How can a small helical protein grip a surface where greasy side chains lie beside polar and charged ones? It has to displace water from the first kind without leaving the others short of partners. That is the problem posed by the strands and loops of this site, on a putative tail fiber protein from Pseudomonas that contains a gp53-like C-terminal domain.

Target sequence: MSRADTLAANDKAVQDFVLNGEISAAEMVAGEAQGSKWLSLRRLRLGFSVSMARNGYLIFPSWLGSLILQWGRVATPTGDIEYSVSFPIAFKAELFNLQVAYGYDQARPNDGIVAQIAATTLQGFMANRNDIGSIVSVPTAYINYFAIGR

Starting design, a minibinder of 66 residues: REMTPEERRAILARYPDATPEQRVILEMALDALERLARNGEITVEQAELAVEILAEFLREYARRGQ

Here is the predicted structure of the unmutated complex.
Amino acid sequence: MSRADTLAANDKAVQDFVLNGEISAAEMVAGEAQGSKWLSLRRLRLGFSVSMARNGYLIFPSWLGSLILQWGRVATPTGDIEYSVSFPIAFKAELFNLQVAYGYDQARPNDGIVAQIAATTLQGFMANRNDIGSIVSVPTAYINYFAIGR
Amino acid sequence: REMTPEERRAILARYPDATPEQRVILEMALDALERLARNGEITVEQAELAVEILAEFLREYARRGQ
């Protein structure tokens, strides 16, 4: 084989890899490729789903465990009552952990809210609002949450 | 497979600039990923990658909130 033939074969191999060596959409979603493949940003984002919002979520592809993260901030009812909070989407299999924190609409240095979770489901949770330090019938408050599951 | 306490500490140490709130989220996510790795559903390397992706997401989310 001449040196010119070797250079032409190398050019073709490089061109073929660049043009045809990208991981396919199906391979990326599965997290597996047949042979050596390069990965573009457009392919990397396949299998992830995100809602970048105040009440939003991030879903990982199946090859990262189908992990789902969800967060939100929801106004509470007034008074000491149970109420429900719905996740932006339902978890499909299991809720691994749920963290909540209450906050008032402004600083209230002599008051607080105790976070109480009465029940959890794949679709959301039941919460209770218990104000501490003063008898307050009306202050605007929010429950913030972060949930992890799949 | 079981992730060792040393592996867990090493993974979390990669994110020294995480805020306390972000660190809680990373730790919650790592707890979930450790369970999946223990059950054989992902590898420890996949758990590490998922934490890295989450850390990048949290940094981007914080920038957008400013």

All structures and binding outcomes here are computed predictions, and none has been measured. Each trial changes the parent, meaning the best binder so far, and is compared with it.

## Trial 1: M28G

M28, on the binder's second helix, rests against target N97, Q99, F146 and I148. How would you characterise the impact of M28G on the bound state?

Prediction: The bound state is greatly destabilised, and the parent stays. G28 only grazes target I148, so losing the side chain probably leaves this patch uncovered.

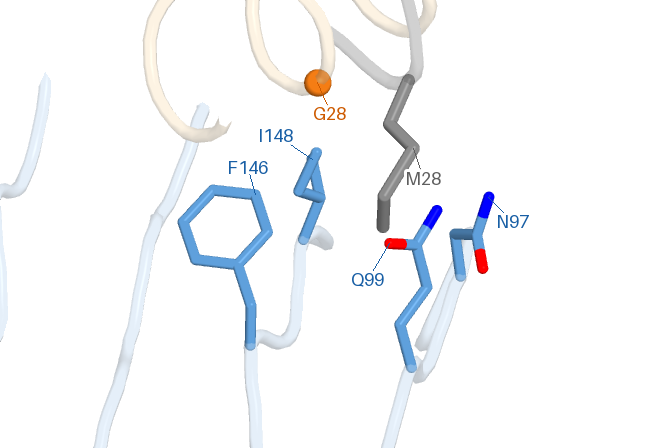
M28G, with the old residue in gray, the new in orange, and target N97, Q99, F146 and I148 in blue. Only one of the repeated predictions is pictured each time, with dashes for its possible hydrogen bonds; some don't hold up in repeat predictions, and the text doesn't count them.

## Trial 2: R35K/Y61V

Binder R35, on helix 2, forms a salt bridge with target E94 and touches F96. Binder Y61, on helix 3, meets target M52 and W71. Is R35K/Y61V likely to strengthen binding?

Prediction: Yes, likely, and this variant becomes the parent. K35 keeps only target F96, and V61 only target M52. These reduced contacts do not explain the gain, and neither change can be credited alone.

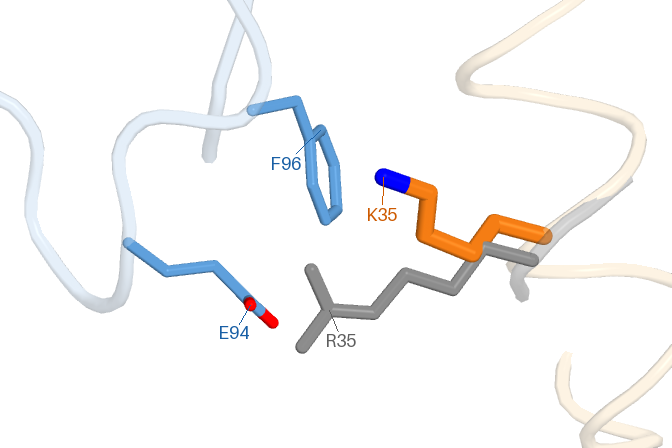
R35K beside target E94 and F96.

## Trial 3: L54A

Binder L54, on helix 3, leans on target L69. How does L54A alter the way the binder recognises the target?

Prediction: Recognition worsens sharply, so L54 stays. A54 just brushes target L58 and F60, while binder L36 loses target R150 and binder F57 loses target W71. The leucine's bulk may support packing beyond its own position.

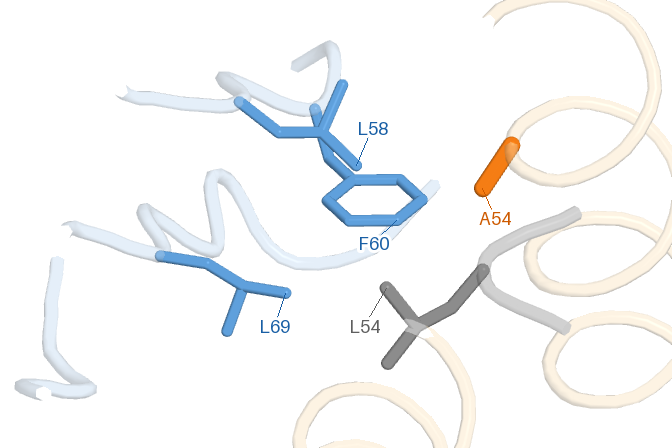
L54A with target L58, F60 and L69.

## Trial 4: F57N

Binder F57, on helix 3, sits among target V50, M52, L58 and W71. Would the F57N variant bind more weakly than the parent, or more strongly?

Prediction: Far more weakly, most likely, and the change is dropped. No reliable bound arrangement emerges. A small polar amide is probably a poor substitute for a ring among these nonpolar neighbours.

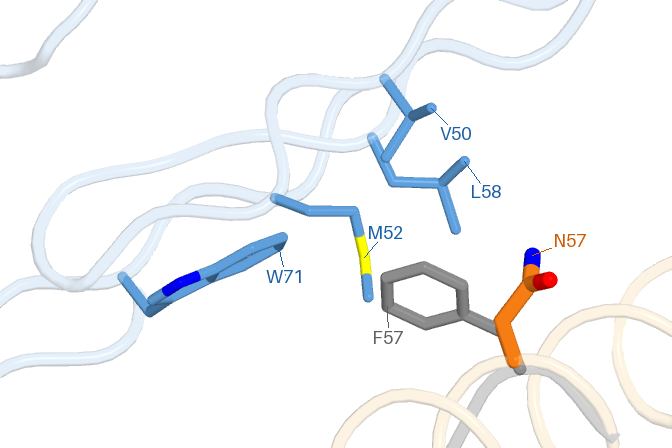
F57N laid onto the parent's pose, with target V50, M52, L58 and W71.

## Trial 5: A32D/E41K

Binder A32, on helix 2, touches target F96, and the binder's loop residue E41 pairs with the opposite charge of target R150. Plainly, does A32D/E41K help or harm binding?

Prediction: It harms binding severely, and neither change is kept. The binder's placement becomes uncertain. A carboxylate against target F96, repulsion from target R150, or both could be responsible.

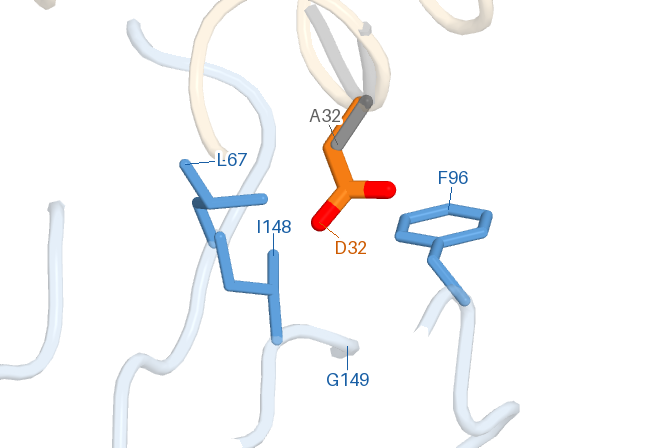
A32D overlaid on the parent's pose, near target L67, F96, I148 and G149.

## Trial 6: A50M

Binder A50, on helix 3, tucks against target F60 and L64. In which direction does A50M shift affinity?

Prediction: Downward; affinity likely drops steeply, so A50 stays. M50 keeps both partners and adds target L67, while binder Q46 gains target L64 and binder L36 loses target G65. The contacts alone do not explain so large a drop, though the longer side chain may crowd a close fit.

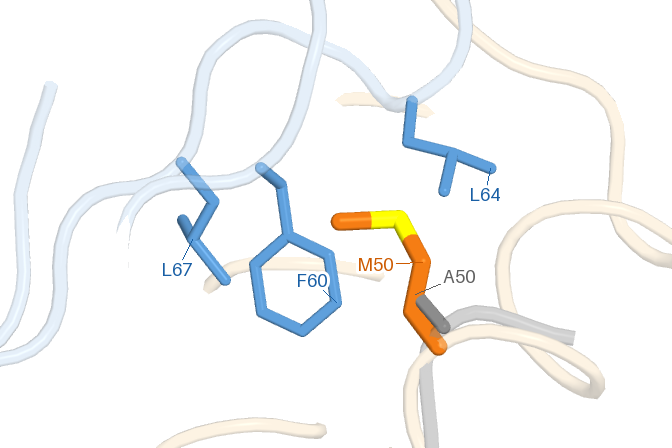
A50M among target F60, L64 and L67.

## Trial 7: L49M

Binder L49, on helix 3, lies against target W63. What impact does L49M have on the bound state?

Prediction: Its stability is essentially unaltered, and the parent stays. M49 still meets target W63, suggesting that either nonpolar chain can cover the indole ring.

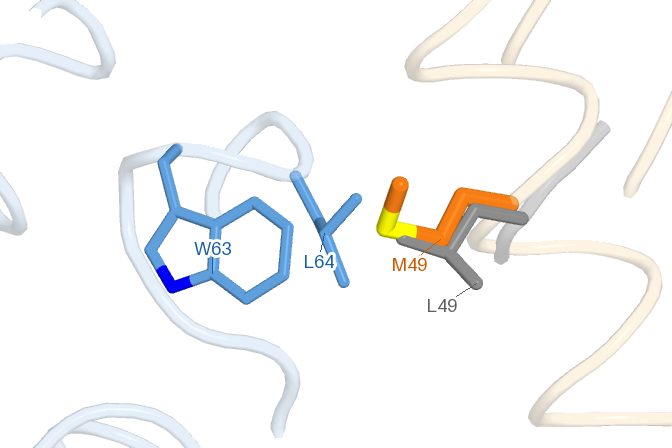
L49M beside target W63 and L64.

## Trial 8: V61R

The parent's V61, on helix 3, touches target M52. Is V61R likely to strengthen binding?

Prediction: Yes, likely, and R61 joins K35 in the new parent. Arginine keeps target M52 and reaches W71, as the original tyrosine did. Its long chain may cover more surface than valine, and its charged tip could suit an aromatic neighbour.

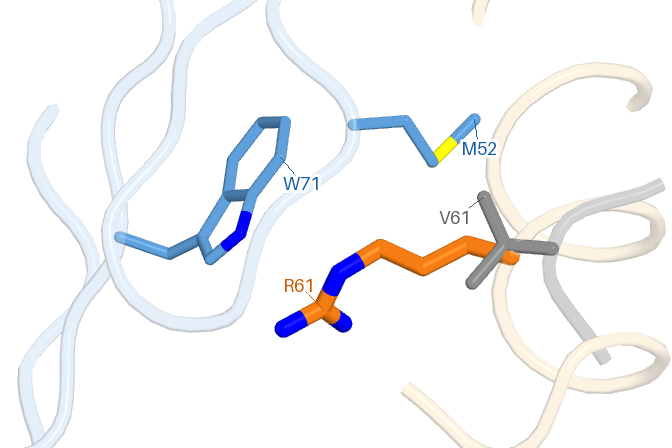
V61R with target M52 and W71.

## Trial 9: A32L

The methyl group of binder A32 meets target F96. How does A32L alter recognition of the target?

Prediction: Recognition worsens greatly, and A32 is retained. The variant has no dependable position on the target. Since leucine is also nonpolar, the likely problem is a lack of room beside helix 2.

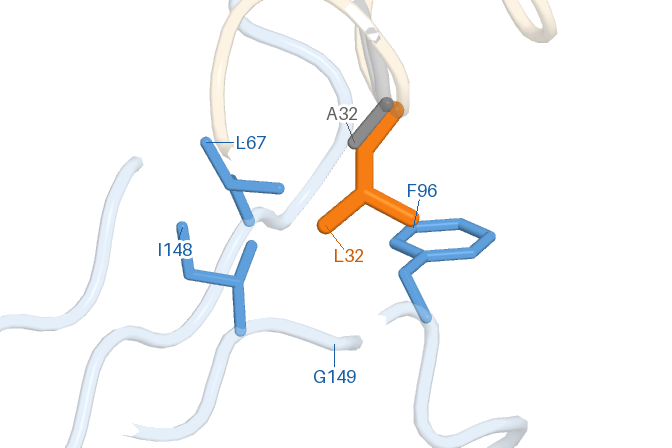
A32L laid onto the parent's pose, with target L67, F96, I148 and G149.

## Trial 10: F57E/R64T

On the binder's helix 3, F57 contacts target V50, M52, L58 and W71, while binder R64 only skims target M52. Would F57E/R64T bind more weakly than the parent, or more strongly?

Prediction: Much more weakly, most likely, so both changes are dropped. The binder shifts, with E57 forming a salt bridge to target R45 and T64 finding no lasting partner. Binder I25 trades target F146 for M52, binder M28 trades target N97 and Q99 for W71, and binder A29 meets target F60. The nonpolar patch probably disfavours glutamate, although R64T may contribute.

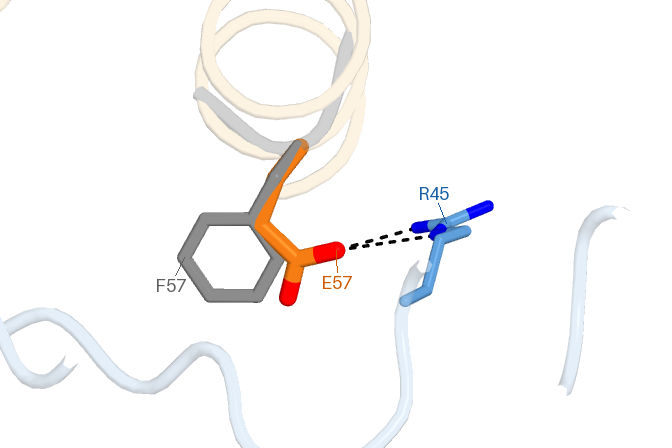
F57E and target R45, with the parent laid onto the new pose.

## Trial 11: A50D/R61D

Along helix 3, binder A50 faces target F60 and L64, and binder R61 lies on target M52 and W71. Put simply, does A50D/R61D help or harm binding?

Prediction: It harms binding badly, and the parent stands. No trustworthy complex emerges. Both changes bring short, charged side chains to nonpolar surfaces, where shedding water is presumably costly, but their effects cannot be separated.

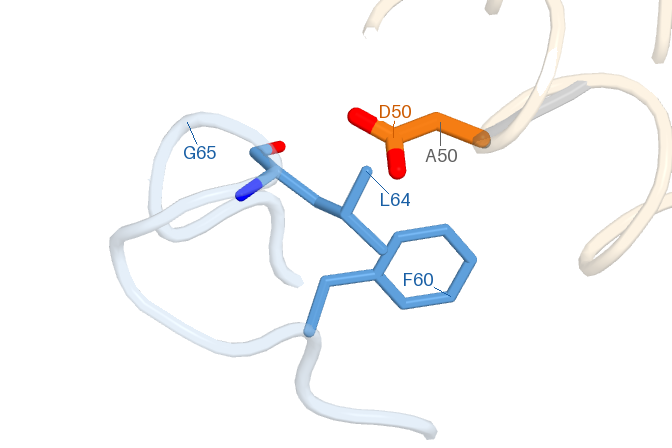
A50D overlaid on the parent's pose, near target F60, L64 and G65.

## Trial 12: L49E

Binder L49 covers part of target W63. Which way does L49E move affinity?

Prediction: Downward; affinity likely falls a long way, and L49 stays. Where the binder would sit is unclear. As methionine is tolerated here, glutamate's charge is a likelier cause than its length.

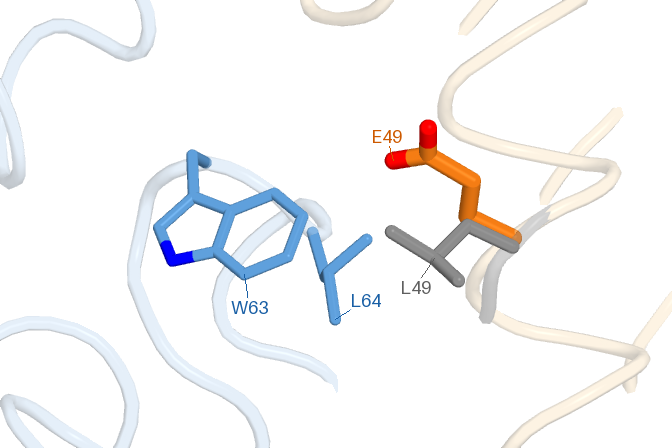
L49E with target W63 and L64.

## Trial 13: K35Y

In the current parent, K35 touches target F96 and now also forms a salt bridge with target E94. How would you characterise the effect of K35Y on the bound state?

Prediction: The bound state is strongly destabilised, so K35 remains. Y35 keeps target F96 but cannot form the salt bridge. A flexible, positive side chain seems to suit this spot, even though the bridge does not appear in every lysine model.

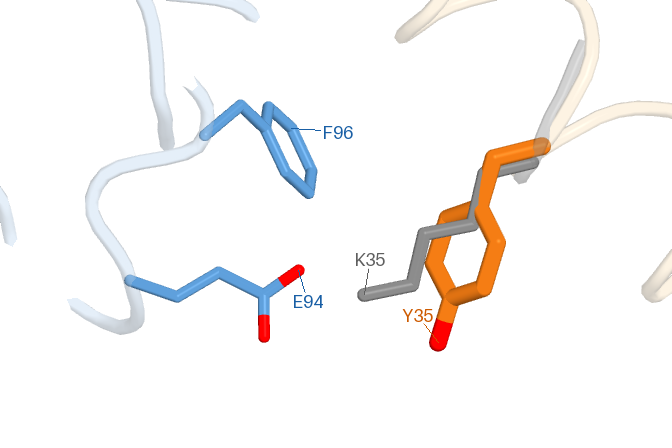
K35Y beside target E94 and F96.

## Trial 14: M28Q/R61S

Binder M28 now contacts target N97, Q99 and I148, and binder R61 spans target M52 and W71. Is M28Q/R61S likely to strengthen binding?

Prediction: No, it probably weakens it, and the parent stays. Q28 touches and hydrogen-bonds to target Q99 but loses N97 and I148, while S61 hardly reaches target M52. Reduced packing at either position may outweigh the new bond.

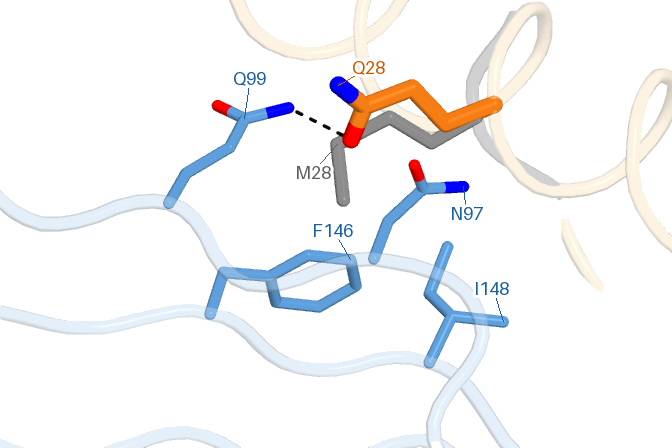
M28Q with target N97, Q99, F146 and I148.

## Trial 15: F57I/Q66N

Binder F57 nestles among target V50, M52, L58 and W71, and Q66, at the binder's C-terminal end, touches target M52. How does F57I/Q66N alter recognition?

Prediction: Recognition becomes far worse, and neither change is kept. The binder cannot be placed with any certainty. Branched isoleucine may fail to fill the space of a flat ring, though an effect of Q66N cannot be excluded.

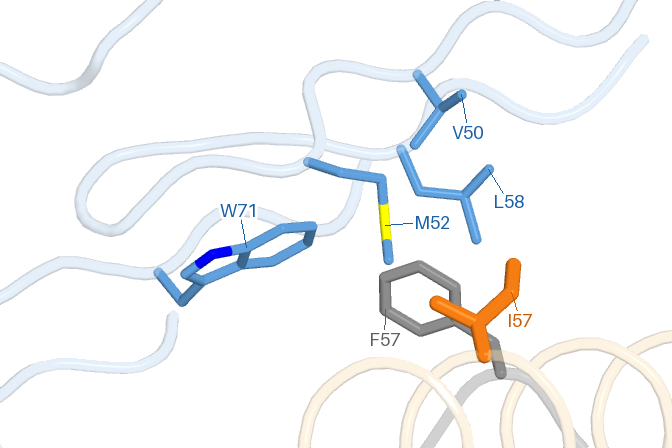
F57I among target V50, M52, L58 and W71.

## Trial 16: F57A

F57A removes the binder ring that meets target V50, M52, L58 and W71. Would this variant bind more weakly than the parent, or more strongly?

Prediction: Far more weakly, most likely, so F57 stays. No well-defined complex results. Because alanine adds no polar group, lost bulk appears sufficient to do the damage.

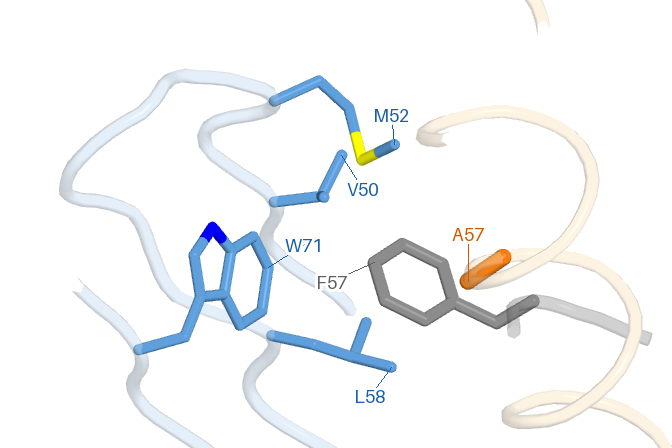
F57A with target V50, M52, L58 and W71.

## Trial 17: M28Y

Binder M28 reaches from helix 2 to target N97, Q99 and I148. Plainly, does M28Y help or harm binding?

Prediction: Neither, really, and the parent keeps M28. Y28 lies against target N97 and Q99 and hydrogen-bonds to Q99, which may offset its loss of target I148.

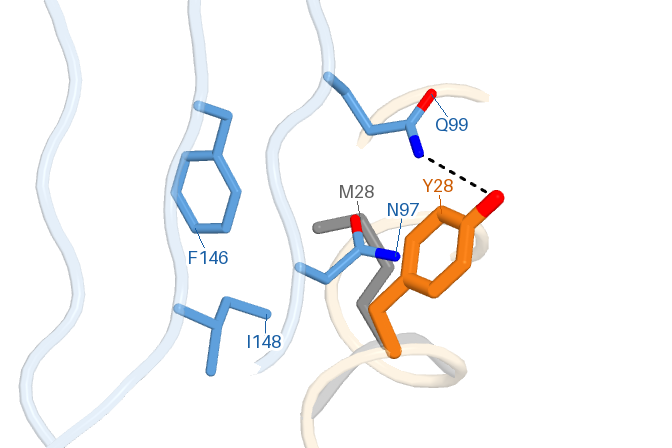
M28Y beside target N97, Q99, F146 and I148.

## Trial 18: F57R

Binder F57 has target V50, M52, L58 and W71 as its partners. In which direction does F57R shift affinity?

Prediction: Downward; affinity likely drops sharply, and the parent is retained. No convincing binding geometry appears. Arginine is large, but its charge is probably harder to accommodate here than at binder position 61.

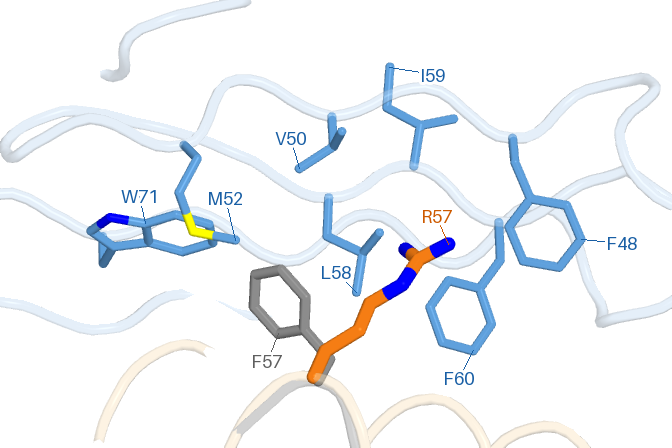
F57R laid onto the parent's pose, with target residues including V50, M52, L58 and W71.

## Trial 19: L36F

Binder L36, on helix 2, touches target G65 and R150. What impact does L36F have on the bound state?

Prediction: The bound state is stabilised, and the change is kept. F36 holds both partners and adds target L67 and F96, so the ring plausibly fills spare room. Elsewhere, binder Q66 gains contact with target A53 and a hydrogen bond to the backbone of target R54.

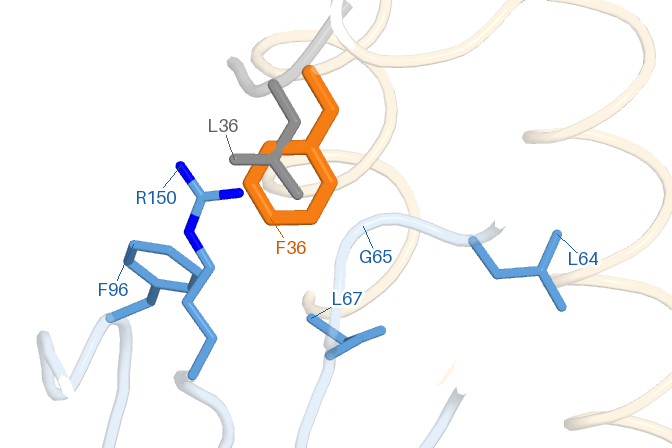
L36F among target L64, G65, L67, F96 and R150.

## The resulting design

The best design overall comes from trial 19 and carries R35K/L36F/Y61R. It is predicted to bind far better than the starting design.

Final sequence: REMTPEERRAILARYPDATPEQRVILEMALDALEKFARNGEITVEQAELAVEILAEFLRERARRGQ

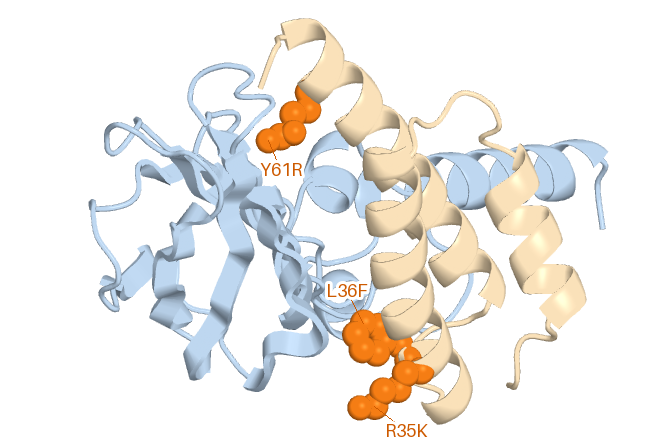
The final complex, with the target pale blue, the binder pale orange, and side chains that differ from the start as orange spheres.

What does this target want from a binder? The predictions favor a nonpolar face on helix 3, with phenylalanine at 57 against target V50, M52, L58 and W71, leucine at 54, and leucine or methionine at 49. On helix 2, they favor a large side chain at 28, such as methionine or tyrosine, and phenylalanine at 36. Binder positions 32 and 50 fare best as alanine among the residues tried.

Charge is favored in particular places: lysine at 35 near target E94, and arginine at 61 against target M52 and W71. Binder E41 keeps its salt bridge to target R150, although its contribution is never tested alone. The predictions argue against enlarging binder positions 32 or 50, cutting back 28, 54 or 57, placing tyrosine at 35, or putting charge at 49 or a polar side chain at 57.